Mutating a minibinder against a Brachyspira lipocalin-like protein

The target is a lipocalin-like domain-containing protein from Brachyspira, or possibly one domain of it: MKKIITTILALTLLSAFSMSCSKGFNFYDLGGTWVGNGGSFSIDTSAKTINKDNKIYTISGDLPETKAQMLTITFQNVDMGTTLVFTSKTEANGTGDFNGSWTKQ

The starting binder is a helical miniprotein of 93 residues: SAEEQARLLADAIRGTVKAAVTNPPDVPGLERLSRVYIEGLRQGFITLEMAREELRDMEELLATLPLPPEMADAVREYIRELREAIEEVEAQQ

Folding the sequences together gives this model.
Amino acid sequence: MKKIITTILALTLLSAFSMSCSKGFNFYDLGGTWVGNGGSFSIDTSAKTINKDNKIYTISGDLPETKAQMLTITFQNVDMGTTLVFTSKTEANGTGDFNGSWTKQ
Amino acid sequence: SAEEQARLLADAIRGTVKAAVTNPPDVPGLERLSRVYIEGLRQGFITLEMAREELRDMEELLATLPLPPEMADAVREYIRELREAIEEVEAQQ
């Protein structure tokens, strides 16, 4: 049962990219708490920060208000290998410090 | 824009590969992002021109960086899968 649930979650994450293409999203849709096997993090859209494990990650670069089907986020003063890629309002994939798949609560 | 987000995703993939030169290799991270990229190509958010450039960029990284074996293997698998996806999309035109 747990293997089937894990497989369904992985397939859901891959297919969410195509299922959420009606109007897209922007950074300001992503605020709140995100959970995954690696723990949790929270996005503060006003501060443009992410809090994970009591460390504040400041988002680098532009955060356009234009809705898109995907949003790639990198961070100031963090290794190039740490990124978050959001594929819908509720689903993300990360590398480095954000390694794993994440779902918005 | 879609083009801008596709370039940022390609940059994130490149960064994941490059980080393996000095850090423990994040093979699961590369595999997650590569699946997003290939799905973006299949959905049409990523153009064939961009995907062909990505293929060249990954081949160059593989040839020029001292990657640990597990990351080099993961990059080779990404290249193979991306080439197959490019051929698949080309056949639909």

The site is a patch of target strands and loops. From binder helix 1, Q5, L8, L9, A12 and K18 cover target M70, L71, T72, M80, T83 and V85. From helix 2, R32, L33 and V36 meet target V85, T87 and the stretch from N93 to G100. All structures and binding effects here are computed predictions, with no experimental measurements behind them. Each mutant is built from, and compared with, the best design so far, called the working design.

Introduced into the starting binder, L9I produces a large predicted loss in binding. Binder L9 rests against target M70 and V85, and with isoleucine the model finds no reliable pose. The two side chains are equal in size, so shape probably matters: isoleucine branches closer to the backbone and also suits a helix less well.

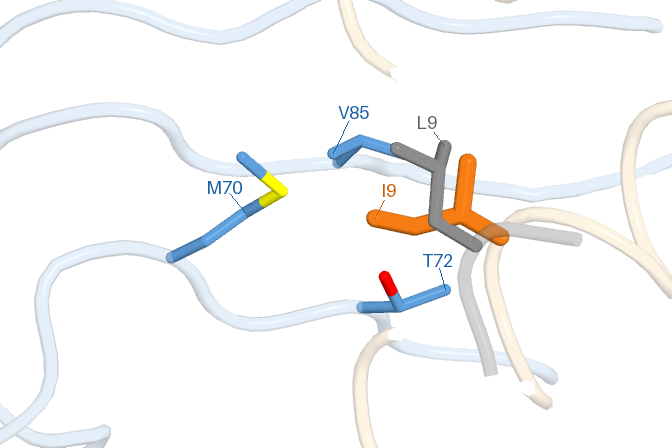
L9I beside target M70, T72 and V85, with the old side chain gray, the new one orange and target residues blue. These views use one predicted model apiece and draw its polar contacts as dashes; the discussion ignores those that don't recur across predictions.

With G15E/F45Y, the binder's predicted hold loosens sharply. Binder G15 in helix 1 grazes target M80 and G81, while loop residue F45 lies against target Q69. The mutant cannot be placed with confidence. Glutamate may lack room where glycine fits, or the tyrosine hydroxyl may be unwelcome, but the effects cannot be separated.

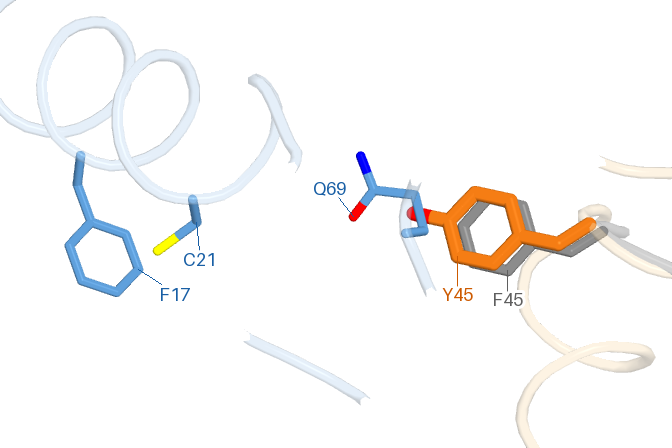
F45Y with target F17, C21 and Q69.

For L9F/Q43R, computed affinity falls far below that of the working design. Binder Q43, in helix 2, starts against target F17, and the mutant has no dependable pose. A phenyl ring could crowd the leucine's place by target M70 and V85, although the new positive charge may also contribute.

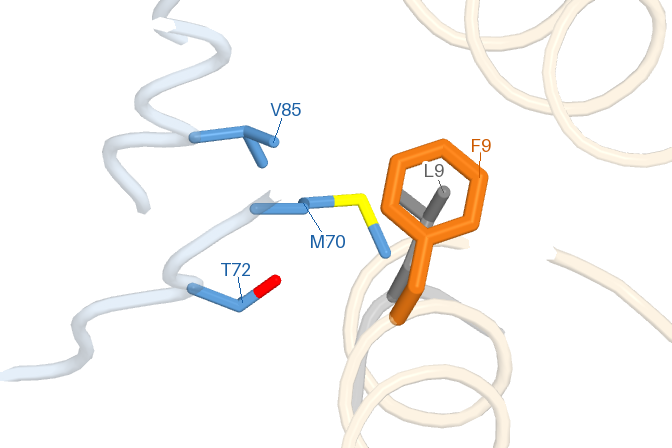
L9F laid onto the earlier pose, with target M70, T72 and V85.

Modeling suggests that, upon Q43E, the binder loses much of its affinity. A neutral amide against target F17 becomes a charged group of similar shape, and no convincing complex forms. The old contact alone does not explain so large an effect.

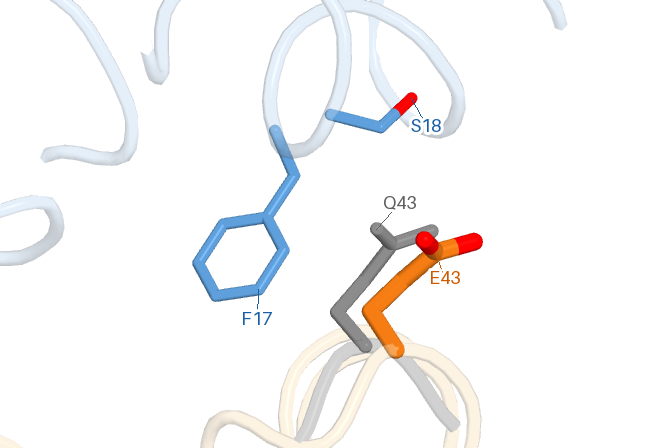
Q43E laid onto the earlier pose, with target F17 and S18.

From what the model says, L8K likely enhances binding. In helix 1, lysine lies against target T72 just as leucine does. Its methylene chain can plausibly preserve that packing while its charged tip reaches water or nearby target D62. The mutant becomes the working design.

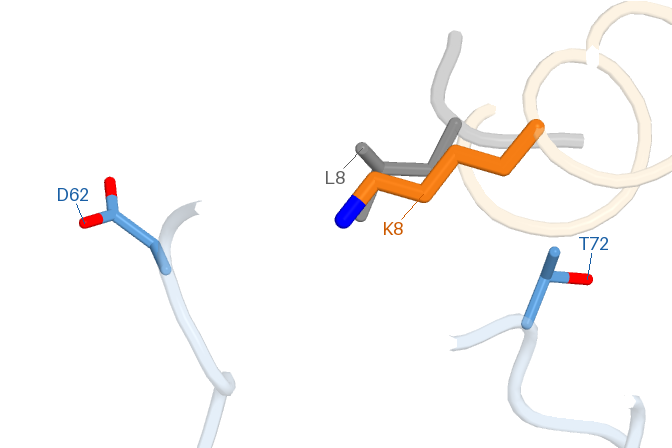
L8K with target D62 and T72.

Introduced into the working design, Q43E/F45A produces a large predicted loss. Binder Q43 now only brushes target A16 and A16's neighbor F17, while F45 still meets target Q69. The mutant has no trustworthy pose. Removing the ring may cost packing, but Q43E has already done harm alone, so alanine cannot be singled out.

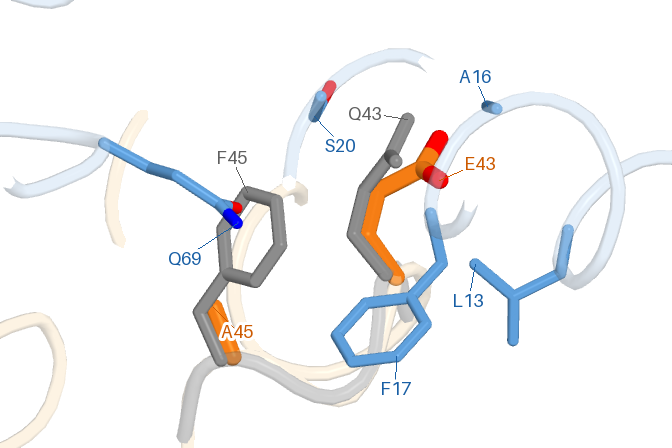
Q43E/F45A laid onto the earlier pose, with target A16, F17 and Q69 among the residues shown.

With K8L/R32T, the modeled hold weakens greatly. Binder R32 lies along target N93 and G100 and hydrogen-bonds to N99 and the G94 backbone. Threonine is too short for that reach, and the mutant's placement is uncertain. Since K8L merely restores the starting sequence, R32T is the likelier cause of the lost pose.

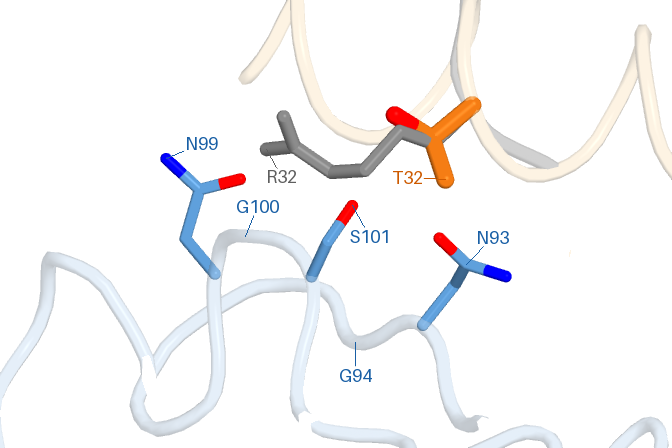
R32T with target N93, G94, N99, G100 and S101.

For K8L/E54D, predicted affinity is diminished. Leucine keeps the contact with target T72, and binder position 54, in helix 3, makes no lasting contact with either side chain. Undoing the favorable L8K may be enough to account for the decline.

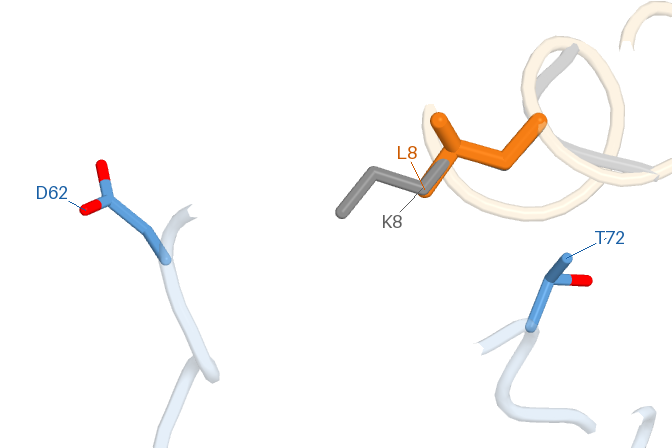
K8L with target D62 and T72.

Modeling suggests that R32P costs the binder much of its affinity. Proline cannot donate arginine's hydrogen bonds to target G94 and N99, and it may also distort helix 2. No reliable pose emerges.

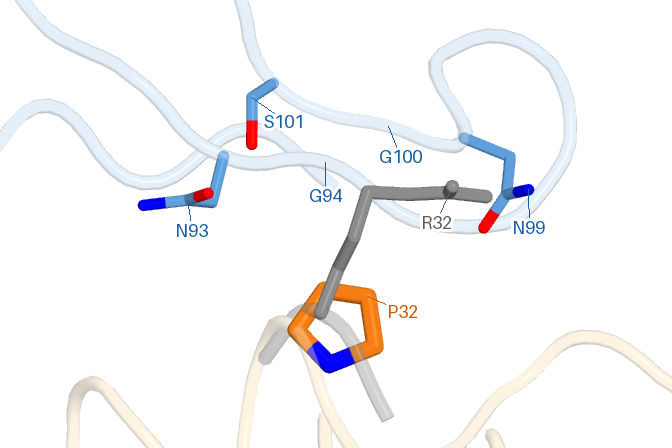
R32P with target N93, G94, N99, G100 and S101.

According to the model, T16S likely diminishes binding. At this helix 1 position, both residues only skim target M80, G81 and T95, so the contacts do not explain the loss. The threonine methyl may help local packing.

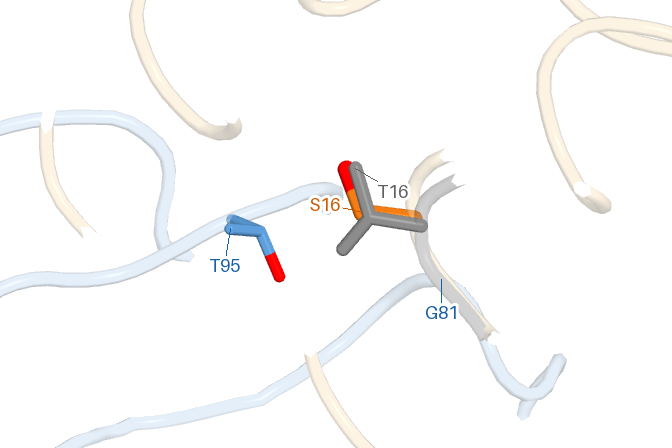
T16S with target G81 and T95.

Introduced into the working design, Q92S produces essentially no change in predicted binding. The position lies at the end of binder helix 4, where neither residue engages the target steadily. The mutation is not carried forward.

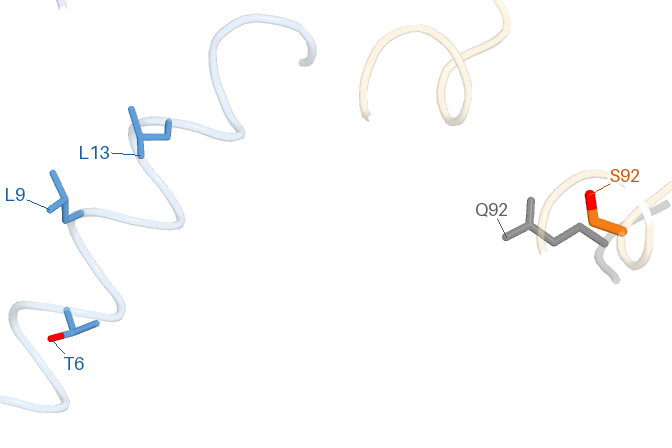
Q92S with target T6, L9 and L13.

With L30F/F45K, the computed hold loosens greatly. Binder L30 in helix 2 has no persistent target contact, and phenylalanine there only grazes target T95. Lysine at 45 still lies against target Q69. A flexible, charged chain may be a poor substitute for the ring, or the larger F30 may disturb the binder's own packing.

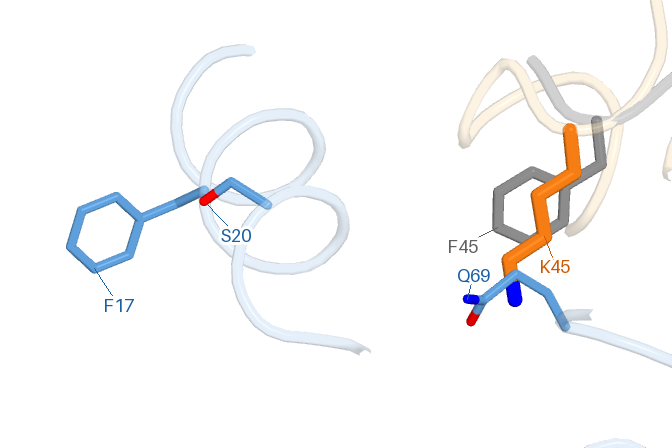
F45K with target F17, S20 and Q69.

For R32K, predicted affinity drops steeply. Lysine keeps the positive charge, yet the binder no longer docks convincingly. This suggests that the target surface around N93, G94, N99 and G100 calls for arginine's flat guanidinium group, which can pack and donate hydrogen bonds at once.

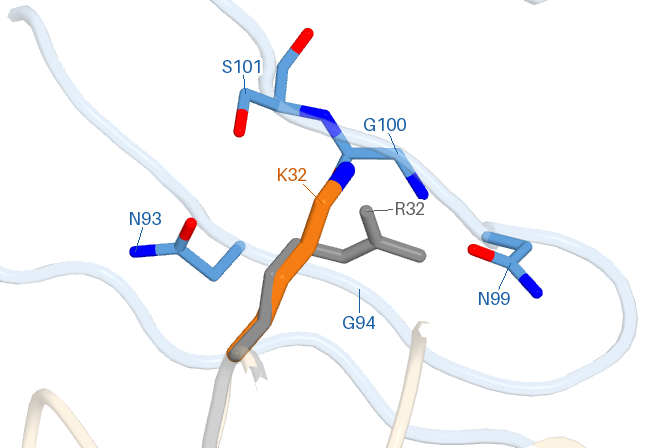
R32K laid onto the earlier pose, with target N93, G94, N99, G100 and S101.

Modeling suggests that, upon Q43F, the binder loses affinity. Glutamine's light touch on target A16 and F17 gives way to firmer packing of the ring on A16. That change does not explain the loss, but it shows that added hydrophobic contact need not improve a design.

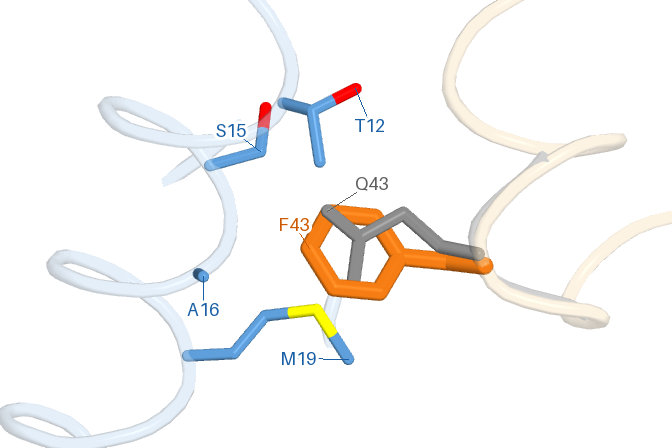
Q43F with the old binder laid onto the new pose, beside target T12, S15, A16 and M19.

From what the model says, A19S/Q43E likely enhances binding. Binder A19 in helix 1 scarcely reaches target G81, whereas serine hydrogen-bonds to target D79, and binder N23 in the following loop gains a hydrogen bond to D79 too. Hydroxyl and amide donors are natural partners for an aspartate. E43, meanwhile, makes no steady target contact. Because Q43E is harmful in the starting binder, A19S is the more plausible source of the gain, though it is never tested alone. Both mutations join L8K in the working design.

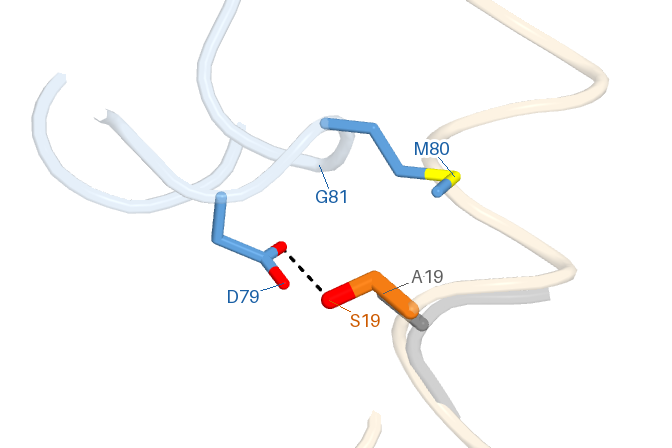
A19S with target D79, M80 and G81.

Introduced into this working design, R32S/F45M produces a large predicted loss. Beforehand, binder R32 packs against target N93 and G100 and hydrogen-bonds to N99, while F45 covers target Q69 and M70. Afterward the pose is unresolved. Serine lacks arginine's reach and methionine lacks the flat ring, so either could contribute.

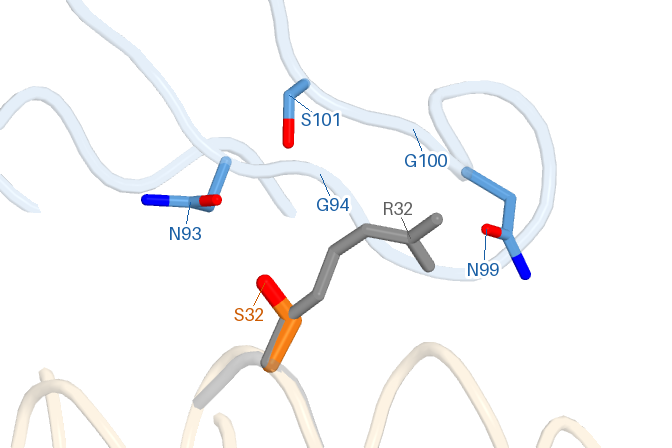
R32S laid onto the earlier pose, with target N93, G94, N99, G100 and S101.

With R32P in this newer background, the predicted hold again loosens drastically, and no credible pose remains. The added hydrogen bonds to target D79 apparently cannot make up for replacing the arginine beside target N99.

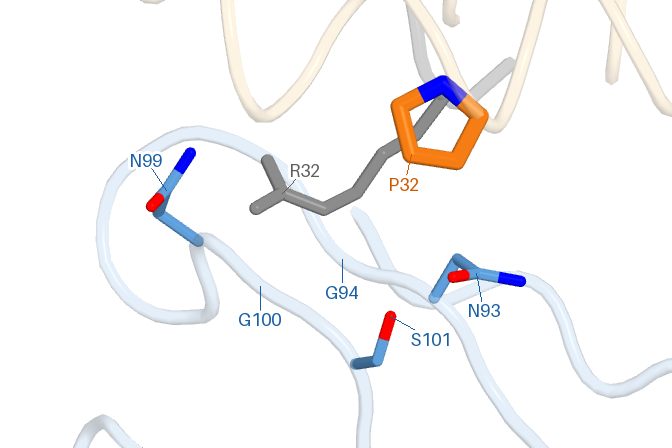
R32P beside target N93, G94, N99, G100 and S101.

For R32P/D57K, computed affinity is greatly diminished. Here a pose does form, but binder P32 offers only a backbone hydrogen bond to target N93 in place of arginine's side-chain contacts. Binder position 57, in helix 3, has no stable target contact before or after. R32P alone is similarly damaging and probably accounts for the result.

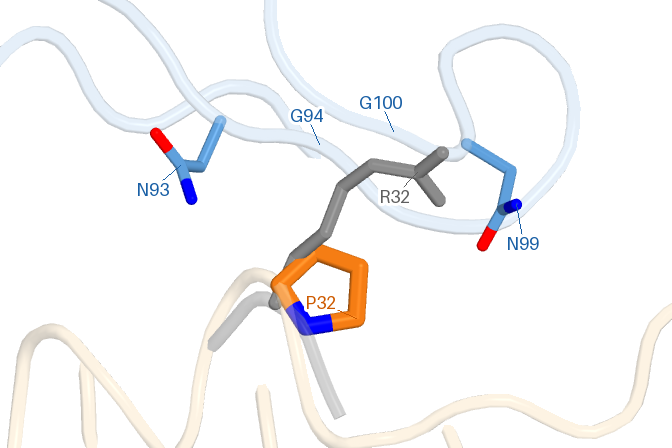
R32P with the old binder laid onto the new pose, beside target N93, G94, N99 and G100.

The best design overall carries L8K/A19S/Q43E: SAEEQARKLADAIRGTVKSAVTNPPDVPGLERLSRVYIEGLREGFITLEMAREELRDMEELLATLPLPPEMADAVREYIRELREAIEEVEAQQ

It is predicted to bind far better than the starting binder, and its interface is modeled with confidence. In this complex, binder K8 both rests on target T72 and hydrogen-bonds to the backbone of target D62.

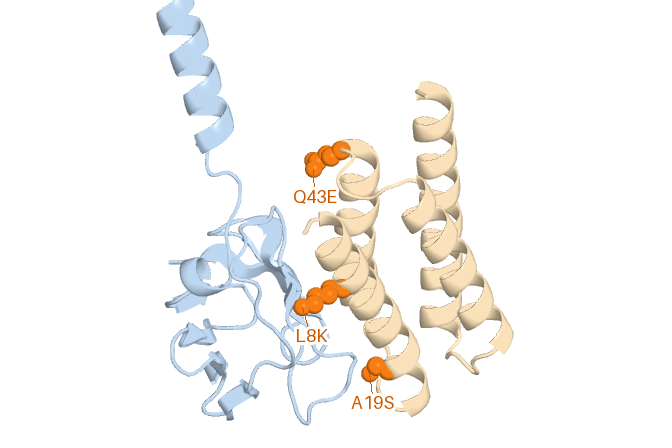
The whole final complex, with the target pale blue, the binder pale orange and the side chains changed by L8K/A19S/Q43E as orange spheres.

The predictions favor a binder with a snug nonpolar center and hydrogen bonds around it. In the center, binder L9 sits on target M70 and V85, supported by A12 on target T83, L33 on V85 and T95, and V36 on T87. Around it, they favor arginine at 32 for target N93, N99 and G100, lysine at 8 for T72 and D62, and probably serine at 19, alongside binder N23, for target D79. Binder Q5, K18 and D26 also carry contacts, although, like A12, N23, L33 and V36, they are never varied.

The predictions also favor keeping binder T16 and, less certainly because they change only in double mutants, G15, L30 and F45. They argue against isoleucine and possibly an aromatic ring at 9, and against every replacement tried at 32, even lysine. Position 43 deserves caution: phenylalanine is unfavorable, and glutamate appears in an improved design only together with S19.